# Changes to a minibinder against a Hemiselmis Post-SET domain-containing protein

Target, the Hemiselmis Post-SET domain-containing protein (possibly one domain of it): MFRRPAHWMLRSPARSSLQSLVSTRKGLSLLIRTPYPPFASPQPRLRIPFPQPHLLRPLSSARFLSTPGAMKSEKMHLKADKGGQSLVASVPISKGEVAISERGEILKHPTMHSIQVNDTEHMNCSGQIIYACHNCDANARMVPTLEGCSLVALRDIEAGELVSFDYDTTEWDMSDPFDCLCGSPKCKGRVAGFRHLSQEARDAMPFEHMSDYVRGLHAKQAV

Starting binder: MPIEDMTMDDLLRAMQDALDAGDPERFEALLAQLKKFGEAPAVHGIHYRGVRRELMRQYRELVQ

The predicted pose of the binder on its target:
């Protein structure tokens, strides 16, 4: 069993960050209960024009079997076979290019499809990006923000190639780790979040592959 | 449709149907077939990992 150390980390760094927005420190011990929580309704969130209504769909009525990625993308498409739907490049993607970018909703709890942003917040996207697969030698990195998620190519990606990311670059301490069968010669065998990587594996991971959240925690503490 | 002919998407749909029907034995048969997709790239993608986790949560509540 692994644990999410996020709740003790939440009290320290999140308090600092939020305090700069309401510097007077009156009644901010309950950050999510302030009248103007900086993450709950920032003006940039109001600029997400489209995906927000889908976050109100009850999971029971949608049954997570709906196909949110039905819209065609110029760079990406879903490839379906017996083993499921996977995100593939429709055209060549250059190193450093954004392969797909989606707006989403910030939630104070994880959801079925969410990606960790910080100790308390999770980005919930519902488009084609949720079909990105894990690979221990991924060709892209996931960039979760308070506005959405993007996949950014770590190397040139050919048309027809699966687009993948590494969960250990975005999740600190996964609640549901798994034994990985990605097939890469560099497969780590077990995927459980960055915290659980050996020191050698953490040292070998380029800093720029990590999400801002993982990067910050890695810089502050070992295991 | 025979279980061995189902895609991963078919299996996940059928597993939810089994939970809705209160049929843990059918769920277990579908799960056994789903596990044969262990090397499929999608199996640990964001969507399918999330769906499997939620189905397993419901299943555990059913059999308690």
């Amino acid at each position: 069993m692994f644990r999410r150390p996020a709740h003790w980390m939440l009290r320290s760094p999140a308090r600092s960050s939020l305090q700069s927005l309401v510097s007077t420190r009156k009644g901010l011990s309950l950050l999510i209960r302030t009248p103007y929580p900086p993450f709950a309704s920032p003006q940039p969130r109001l600029r997400i024009p489209f995906p927000q209504p889908h976050l109100l769909r009850p999971l029971s009525s949608a049954r997570f079997l709906s196909t949110p990625g039905a819209m065609k993308s110029e760079k990406m498409h879903l490839k379906a076979d017996k083993g499921g739907q996977s995100l593939v490049a429709s055209v060549p993607i250059s190193k450093g290019e954004v392969a797909i970018s989606e707006r989403g909703e910030i939630l104070k709890h994880p959801t079925m499809h969410s990606i960790q942003v910080n100790d308390t917040e999770h980005m919930n996207c519902s488009g084609q990006i949720i079909y990105a697969c894990h690979n221990c030698d991924a060709n892209a990195r996931m960039v979760p923000t308070l506005e959405g998620c993007s996949l950014v190519a770590l190397r040139d990606i050919e048309a027809g190639e699966l687009v993948s990311f590494d969960y250990d670059t975005t999740e600190w301490d996964m609640s549901d780790p798994f034994d990985c069968l990605c097939g890469s010669p560099k497969c780590k065998g077990r995927v459980a979040g960055f915290r659980h990587l050996s020191q050698e594996a953490r040292d070998a991971m380029p800093f720029e592959h990590m999400s801002d959240y993982v990067r910050g925690l890695h810089a502050k503490q070992a295991v | 449709m025979p279980i061995e002919d189902m895609t991963m998407d078919d299996l996940l749909r059928a597993m939810q149907d089994a939970l809705d029907a209160g049929d843990p034995e059918r769920f277990e048969a579908l799960l056994a077939q789903l596990k044969k997709f262990g090397e499929a790239p999608a199996v640990h993608g964001i969507h399918y990992r999330g769906v499997r986790r939620e189905l397993m949560r419901q299943y555990r509540e059913l059999v308690q």

All structures and binding outcomes described here were predicted computationally rather than measured.

## Mutant 1: aspartate 20 to glutamate

Carrying aspartate 20 to glutamate, the binder formed a predicted interaction that roughly matched that of the starting design. Neither acidic side chain held a steady target contact from this site in helix 1. The pose shifted, bringing binder Glu54 against target Met112, but the change was not kept.

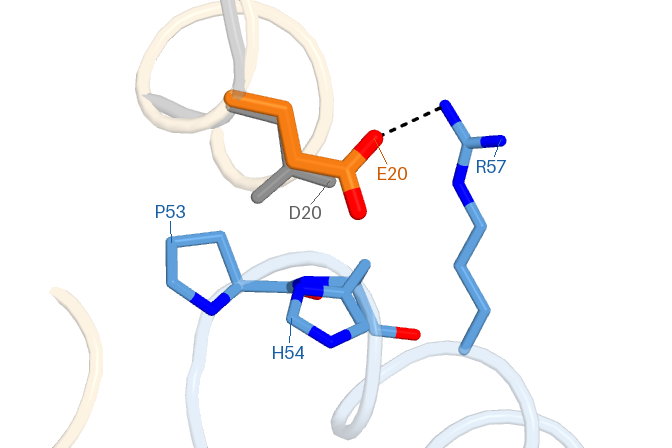
Aspartate 20 to glutamate with target Pro53, His54 and Arg57, showing the old side chain in gray, the new in orange and target residues in blue. Dashes in these pictures mark polar contacts in a single prediction; the text follows the consensus of the predictions, so the two can differ.

## Mutant 2: methionine 56 to isoleucine

Changing methionine 56 to isoleucine seemed to enhance predicted affinity, and this became the best design so far. The helix 3 methionine had no steady target contact, while isoleucine only grazed target Arg15. The pose shifted and binder Val51 left target Phe64, so the contacts did not explain the gain.

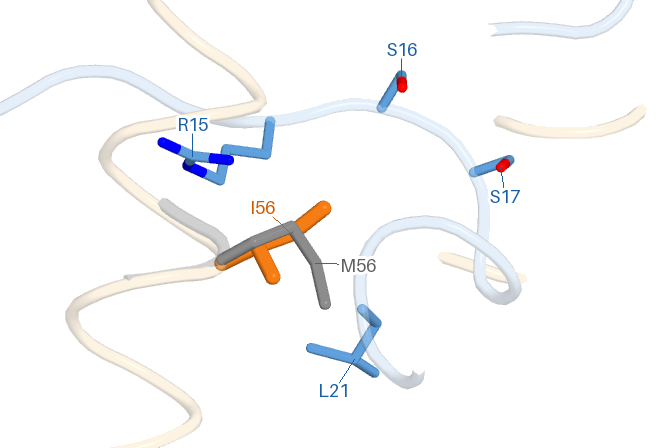
Methionine 56 to isoleucine with target Arg15, Ser16, Ser17 and Leu21.

## Mutant 3: glutamine 16 to isoleucine, alanine 40 to glycine, isoleucine 46 to tyrosine, glutamine 64 to glutamate

Incorporating these four changes was predicted to reduce affinity sharply. In helix 3, Ile46 had packed against target His113, Ile115, Ile130, Phe165 and Tyr167. Tyrosine retained only Ile115 and Tyr167, suggesting that its large polar ring fitted this mostly hydrophobic pocket poorly. Gly40 also lost alanine's contact with target Gly83. Ile16 gained packing on target Arg25, Leu28, Ser29 and Ile32, while position 64 stayed unengaged. No single change could be blamed.

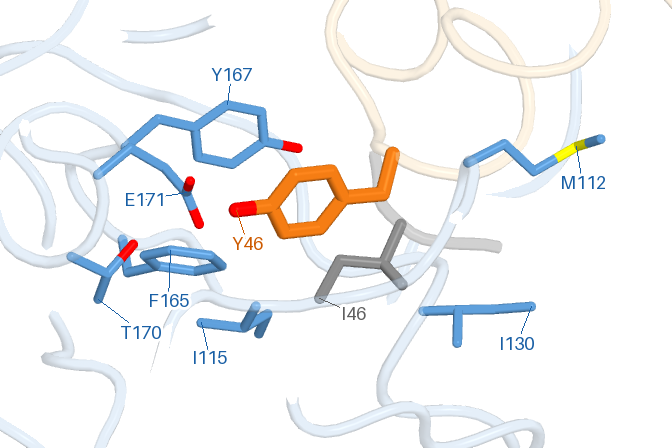
Isoleucine 46 to tyrosine with target Ile115, Ile130, Phe165 and Tyr167.

## Mutant 4: arginine 13 to glutamate

The arginine 13 to glutamate mutant showed essentially unchanged predicted binding and was not kept. Arginine had no steady target contact from helix 1. In a shifted pose, glutamate packed on target Phe50 and formed a salt bridge with target Arg57, but this charge pairing brought no evident benefit.

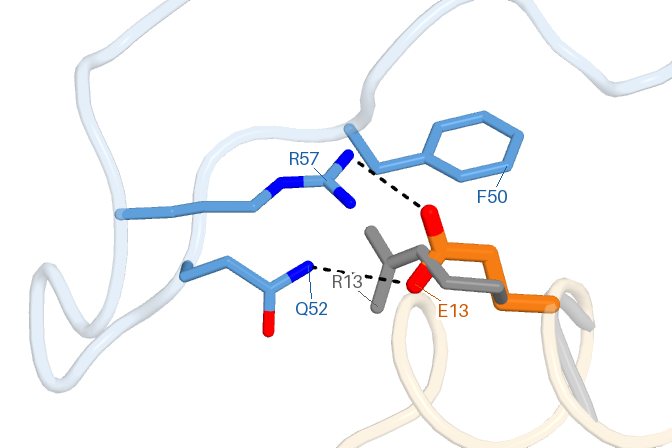
Arginine 13 to glutamate with target Phe50, Gln52 and Arg57.

## Mutant 5: threonine 7 to serine, leucine 55 to isoleucine, glutamate 61 to asparagine, glutamine 64 to phenylalanine

With these changes, the modelled interaction was far weaker than that of the best design so far. Ser7 preserved threonine's packing on target Lys82, and the other three positions lacked steady target contacts before and after. The pose moved and binder Glu39 left target Leu181, which hardly accounted for so large a loss.

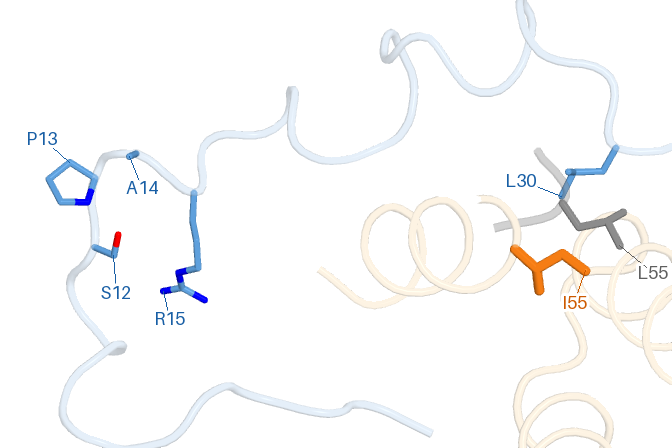
Leucine 55 to isoleucine with target Pro13, Ala14, Arg15 and Leu30.

## Mutant 6: histidine 47 to proline

Changing histidine 47 to proline seemed to diminish predicted affinity greatly. The helix 3 histidine had hydrogen-bonded to target His113, packed on His113, Ile130 and Tyr131, and made a backbone hydrogen bond with Ile130. The mutant could not be placed reliably on the target. Proline lacks both the imidazole ring and a backbone NH, so it probably disrupted both kinds of contact.

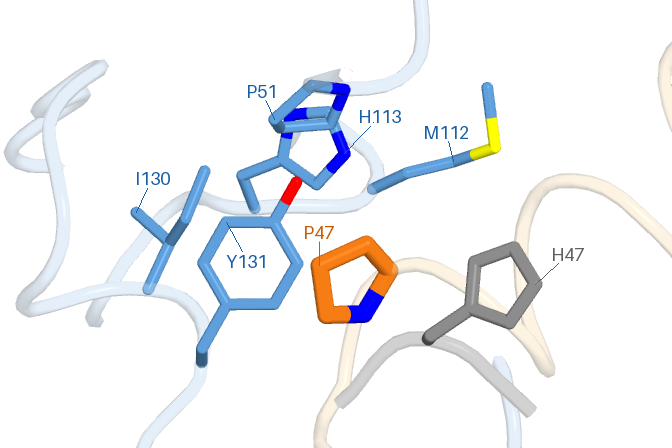
Histidine 47 to proline with target His113, Ile130 and Tyr131.

## Mutant 7: glutamate 39 to lysine, arginine 49 to glutamate, arginine 53 to lysine, leucine 55 to alanine

Introducing this set was expected to reduce affinity severely, and no dependable pose emerged. In helix 3, Arg49 had packed on target Tyr167 and Met174 and formed a salt bridge with Asp176, while Arg53 had contacted target Ser175 and Asp176. Binder Glu39 had packed on target Leu181, and Leu55 had no steady partner. Repulsion between Glu49 and target Asp176 was a plausible cause, though it was not tested alone.

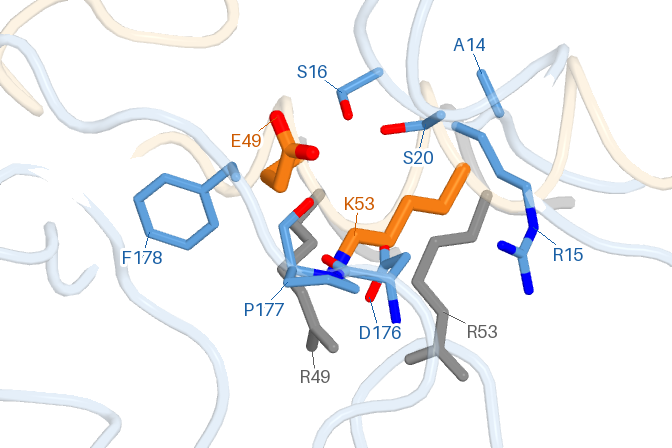
Arginine 49 to glutamate and arginine 53 to lysine with target Asp176, Pro177 and Phe178.

## Mutant 8: lysine 35 to glutamine, valine 51 to isoleucine, glutamate 61 to aspartate, leucine 62 to aspartate

This mutant showed greatly reduced predicted binding. Val51 in helix 3 had brushed target Met112, whereas isoleucine packed on target Ile48 and Phe50. Asp62 gained a salt bridge with target Arg45, Gln35 lost lysine's marginal contact with target Gln19, and position 61 remained unengaged. Binder Glu39 again left target Leu181 as the pose shifted, but the contacts offered no clear explanation.

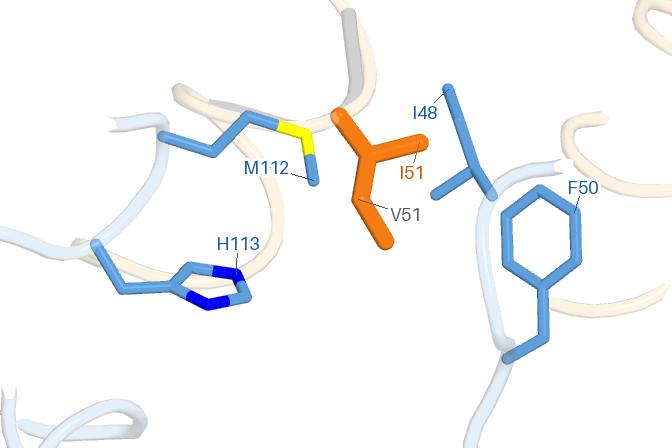
Valine 51 to isoleucine with target Ile48, Phe50, Met112 and His113.

## Mutant 9: arginine 13 to glutamate, glycine 45 to serine, arginine 60 to lysine, valine 63 to isoleucine

Carrying these changes, the binder formed a stronger predicted interaction and became the best design so far, with all four carried forward. In the loop before helix 3, Ser45 kept glycine's backbone hydrogen bond to target Tyr167 and added packing on Tyr131. The other three positions had no steady target contacts before or after. The pose shifted, and binder Ile46 lost its backbone hydrogen bond with target Ala132. Serine's small side chain may have filled spare room, but its contribution was not isolated.

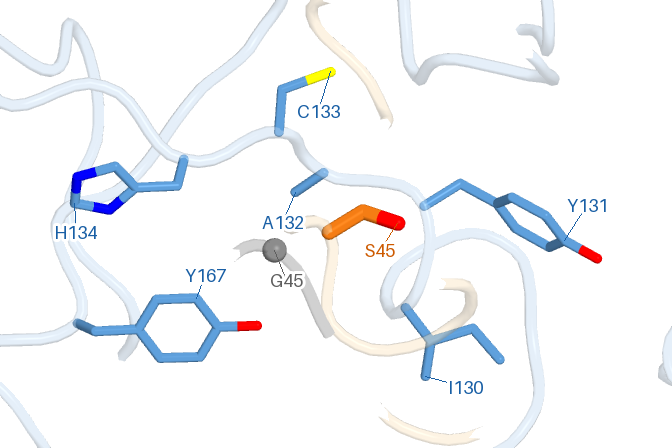
Glycine 45 to serine with target Tyr131, Ala132, Cys133 and Tyr167.

## Mutant 10: alanine 42 to leucine

Changing alanine 42 to leucine appeared to diminish modelled affinity considerably. The loop alanine had rested on target Gly84, whereas leucine lay against Ser86. Binder Ala40 left target Gly83, binder Pro41 left target Leu162, and binder Ser45 lost its hydrogen bond to target Tyr167. Despite new contacts with target Gln85 and Cys133, the extra bulk seemed to dislodge a closely fitted loop.

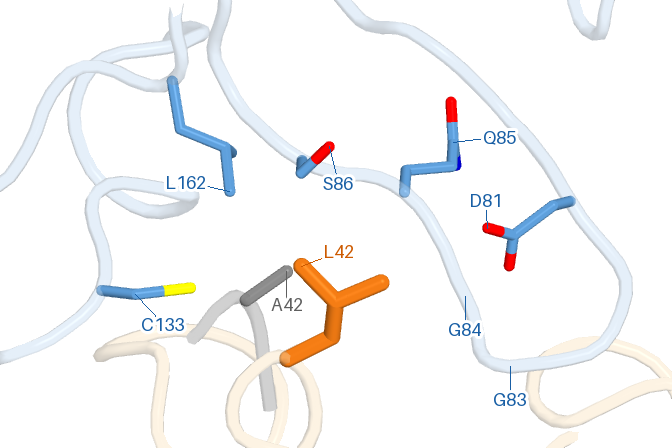
Alanine 42 to leucine with target Gly84, Ser86, Cys133 and Leu162.

## Mutant 11: glutamate 54 to leucine

Incorporating glutamate 54 to leucine was not predicted to alter affinity appreciably, and it was not kept. From helix 3, glutamate had packed on target Phe50 and Met112, while leucine touched only Met112. The negative charge therefore appeared dispensable.

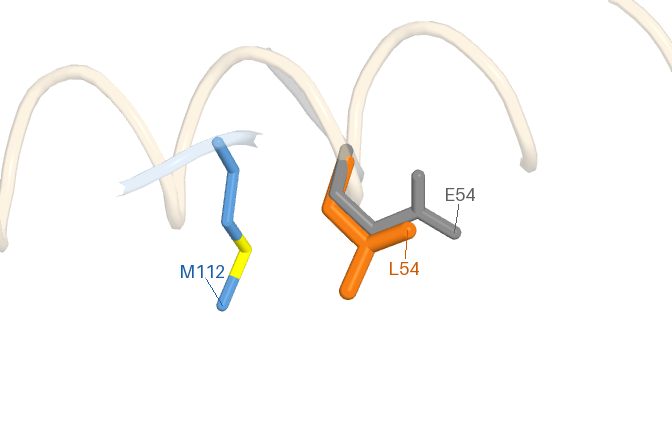
Glutamate 54 to leucine with target Met112.

## Mutant 12: glutamate 39 to valine, tyrosine 48 to threonine, arginine 53 to histidine, glutamate 54 to tryptophan

This mutant showed much poorer predicted binding. Tyr48 in helix 3 had packed on target Gly84, Gln85 and Tyr131 and hydrogen-bonded to the Gln85 backbone. The shorter threonine kept none of these contacts. His53 lay against target Ser175 and Asp176 without arginine's salt bridge, Val39 scarcely reached target Leu181, and Trp54 retained target Met112 but not Phe50. The lost aromatic ring and charge pair were likely contributors, although their effects could not be separated.

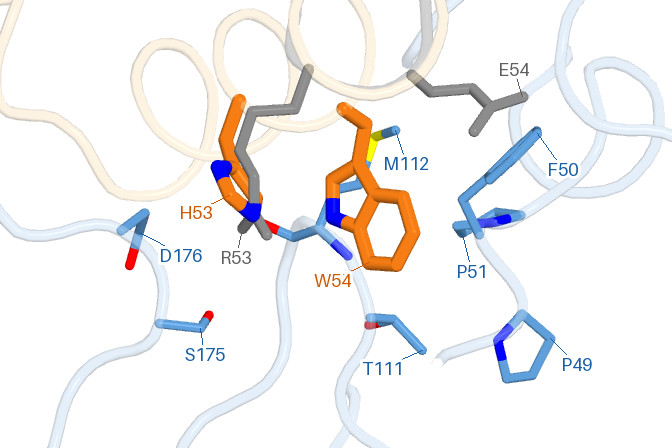
Glutamate 54 to tryptophan and arginine 53 to histidine with target Phe50, Met112, Ser175 and Asp176.

## Mutant 13: glutamate 4 to tyrosine, phenylalanine 37 to arginine, glycine 50 to threonine, glutamate 61 to alanine

With these changes, the computed interaction was far weaker than that of the best design so far, and its geometry was uncertain. Phe37 in helix 2 had packed on target Lys82 and Gly83, and the Glu4 backbone had hydrogen-bonded to the same lysine. Gly50 had only skimmed target Met112, and Glu61 had no steady partner. Arg37 may have been unfavorable because it replaced a hydrophobic ring with a positive charge near target Lys82.

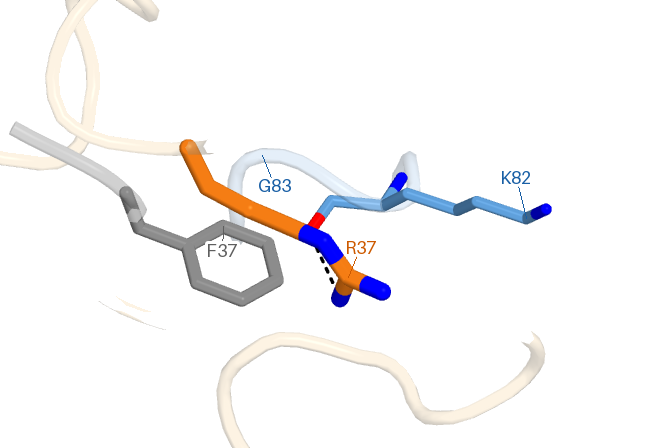
Phenylalanine 37 to arginine with target Lys82 and Gly83.

## Mutant 14: leucine 31 to glutamate, isoleucine 46 to asparagine, arginine 49 to glutamine, glutamine 58 to histidine

These changes seemed to diminish predicted affinity markedly. Of the target residues surrounding Ile46, asparagine retained only Tyr167, consistent with a polar group being ill-suited to that pocket. Gln49 packed on target Phe178 instead of Tyr167 and Asp176, and binder His44 and Ser45 lost their backbone hydrogen bonds to target Tyr167. His58 traded glutamine's faint contact with target Arg33 for packing on Phe64. Position 31 had no steady target contact, though a charge there might have disturbed the binder's fold.

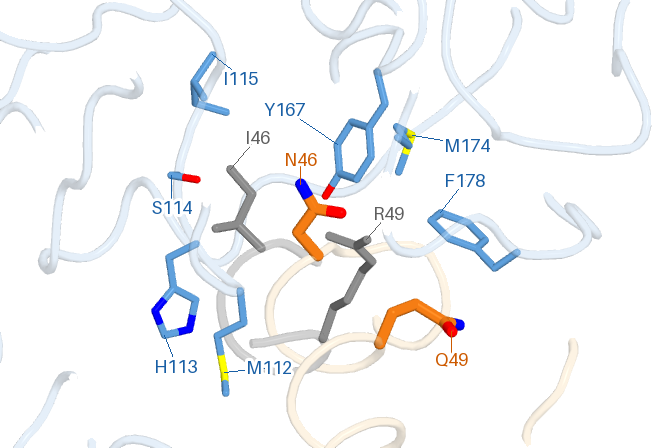
Isoleucine 46 to asparagine and arginine 49 to glutamine with target His113, Ile115, Tyr167 and Phe178.

## Mutant 15: aspartate 9 to serine, histidine 44 to arginine, glycine 50 to serine, tyrosine 59 to arginine

Adding these changes was predicted to reduce affinity steeply, leaving no trustworthy model of the complex. The loop residue His44 had packed on target Phe178 and hydrogen-bonded through its backbone to Tyr167. Asp9 had lightly touched target Gly84 and Gln85, Gly50 had grazed target Met112, and Tyr59 was unengaged. Arginine may have fitted poorly in place of the compact histidine ring, but Gly50 was also replaced in mutant 13, which likewise lacked a reliable pose.

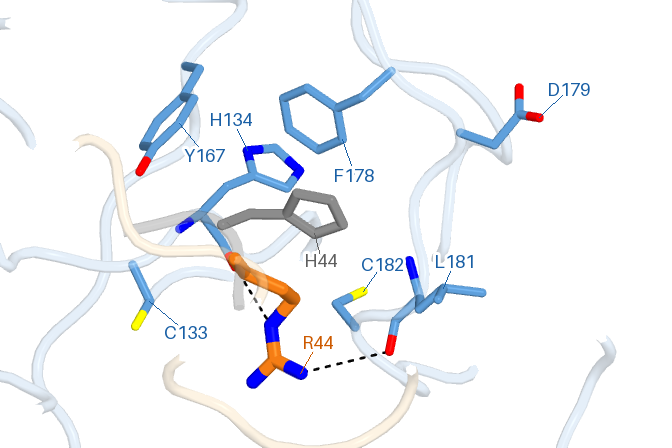
Histidine 44 to arginine with target His134, Tyr167, Phe178 and Leu181.

## Mutant 16: phenylalanine 37 to methionine, alanine 42 to valine, glutamate 61 to glutamine, glutamine 64 to glycine

This mutant showed substantially reduced modelled binding. Met37 kept target Lys82 but lost Gly83, and Val42 packed on target Cys133 instead of Gly84. Positions 61 and 64 stayed unengaged. Binder Ala40, Pro41 and Ser45 lost the same contacts as in mutant 10, suggesting that even valine was too bulky at position 42.

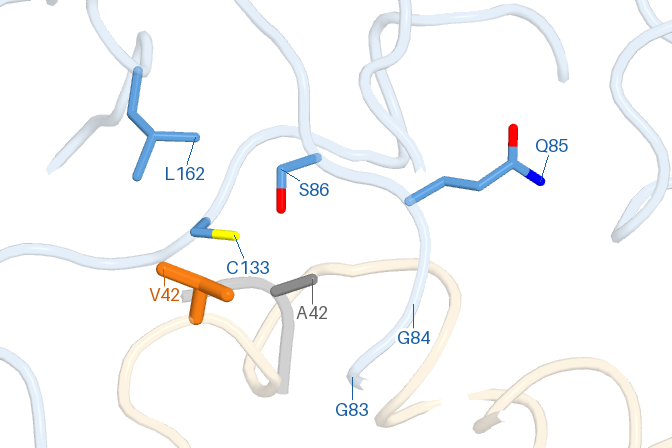
Alanine 42 to valine with target Gly83, Gly84, Cys133 and Leu162.

## Mutant 17: aspartate 9 to proline

Carrying aspartate 9 to proline, the binder formed a predicted interaction about equal to that of the best design so far, and the change was not kept. Aspartate had brushed target Gly84 and Gln85, while proline packed on Gly84. Binder Glu4 lost its hydrogen bond to target Lys82, and binder Glu54 left target Met112. Proline was probably tolerated because the first turn of helix 1 does not need its backbone NH for helical bonding.

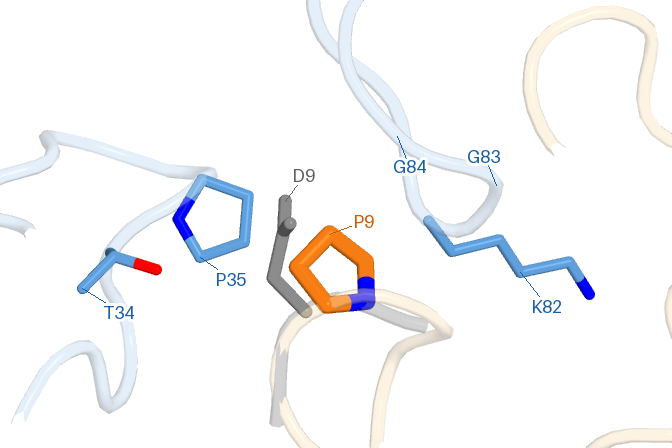
Aspartate 9 to proline with target Lys82, Gly83 and Gly84.

## Final design

The best design overall was mutant 9, which combined its four changes with methionine 56 to isoleucine. It was predicted to bind better than the starting design, with a confidently modelled interface.

Final sequence: MPIEDMTMDDLLEAMQDALDAGDPERFEALLAQLKKFGEAPAVHSIHYRGVRRELIRQYKELIQ

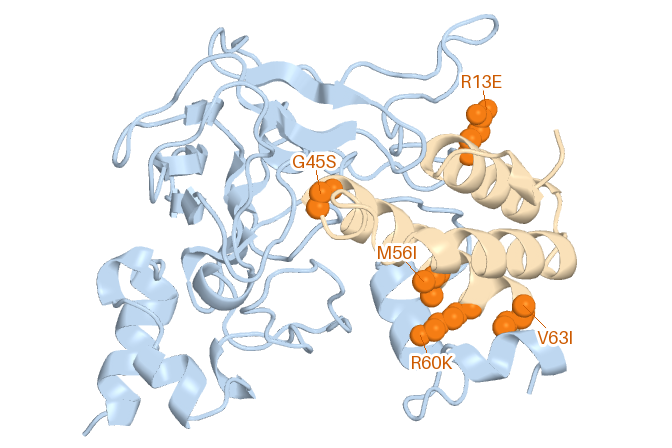
The final complex, with the target in pale blue, the binder in pale orange and side chains that differ from the start as orange spheres.

## What the predictions favored

The interface centered on the binder's loop before helix 3 and the start of that helix. The predictions favored a branched hydrophobic residue, Ile46, against target His113, Ile115, Ile130, Phe165 and Tyr167. Beside it, they favored rings able to pack and hydrogen-bond: His47 against target His113, Ile130 and Tyr131, and Tyr48 against target Gly84, Gln85 and Tyr131. In the loop, small Ala42 suited target Gly84, while His44 and Ser45 made backbone hydrogen bonds to target Tyr167. On the flanks, the favored designs kept aromatic Phe37 on target Lys82 and Gly83, and positively charged Arg49 and Arg53 near target Asp176.

The clearest changes to avoid were proline at binder position 47 and added bulk at 42. Tyrosine or asparagine at 46, threonine at 48 and loss of the arginines near target Asp176 also appeared unfavorable, but were tested only in combinations. Binder positions 9, 13, 20 and 54 tolerated the single changes tried, and extra peripheral contacts did not by themselves improve predicted binding.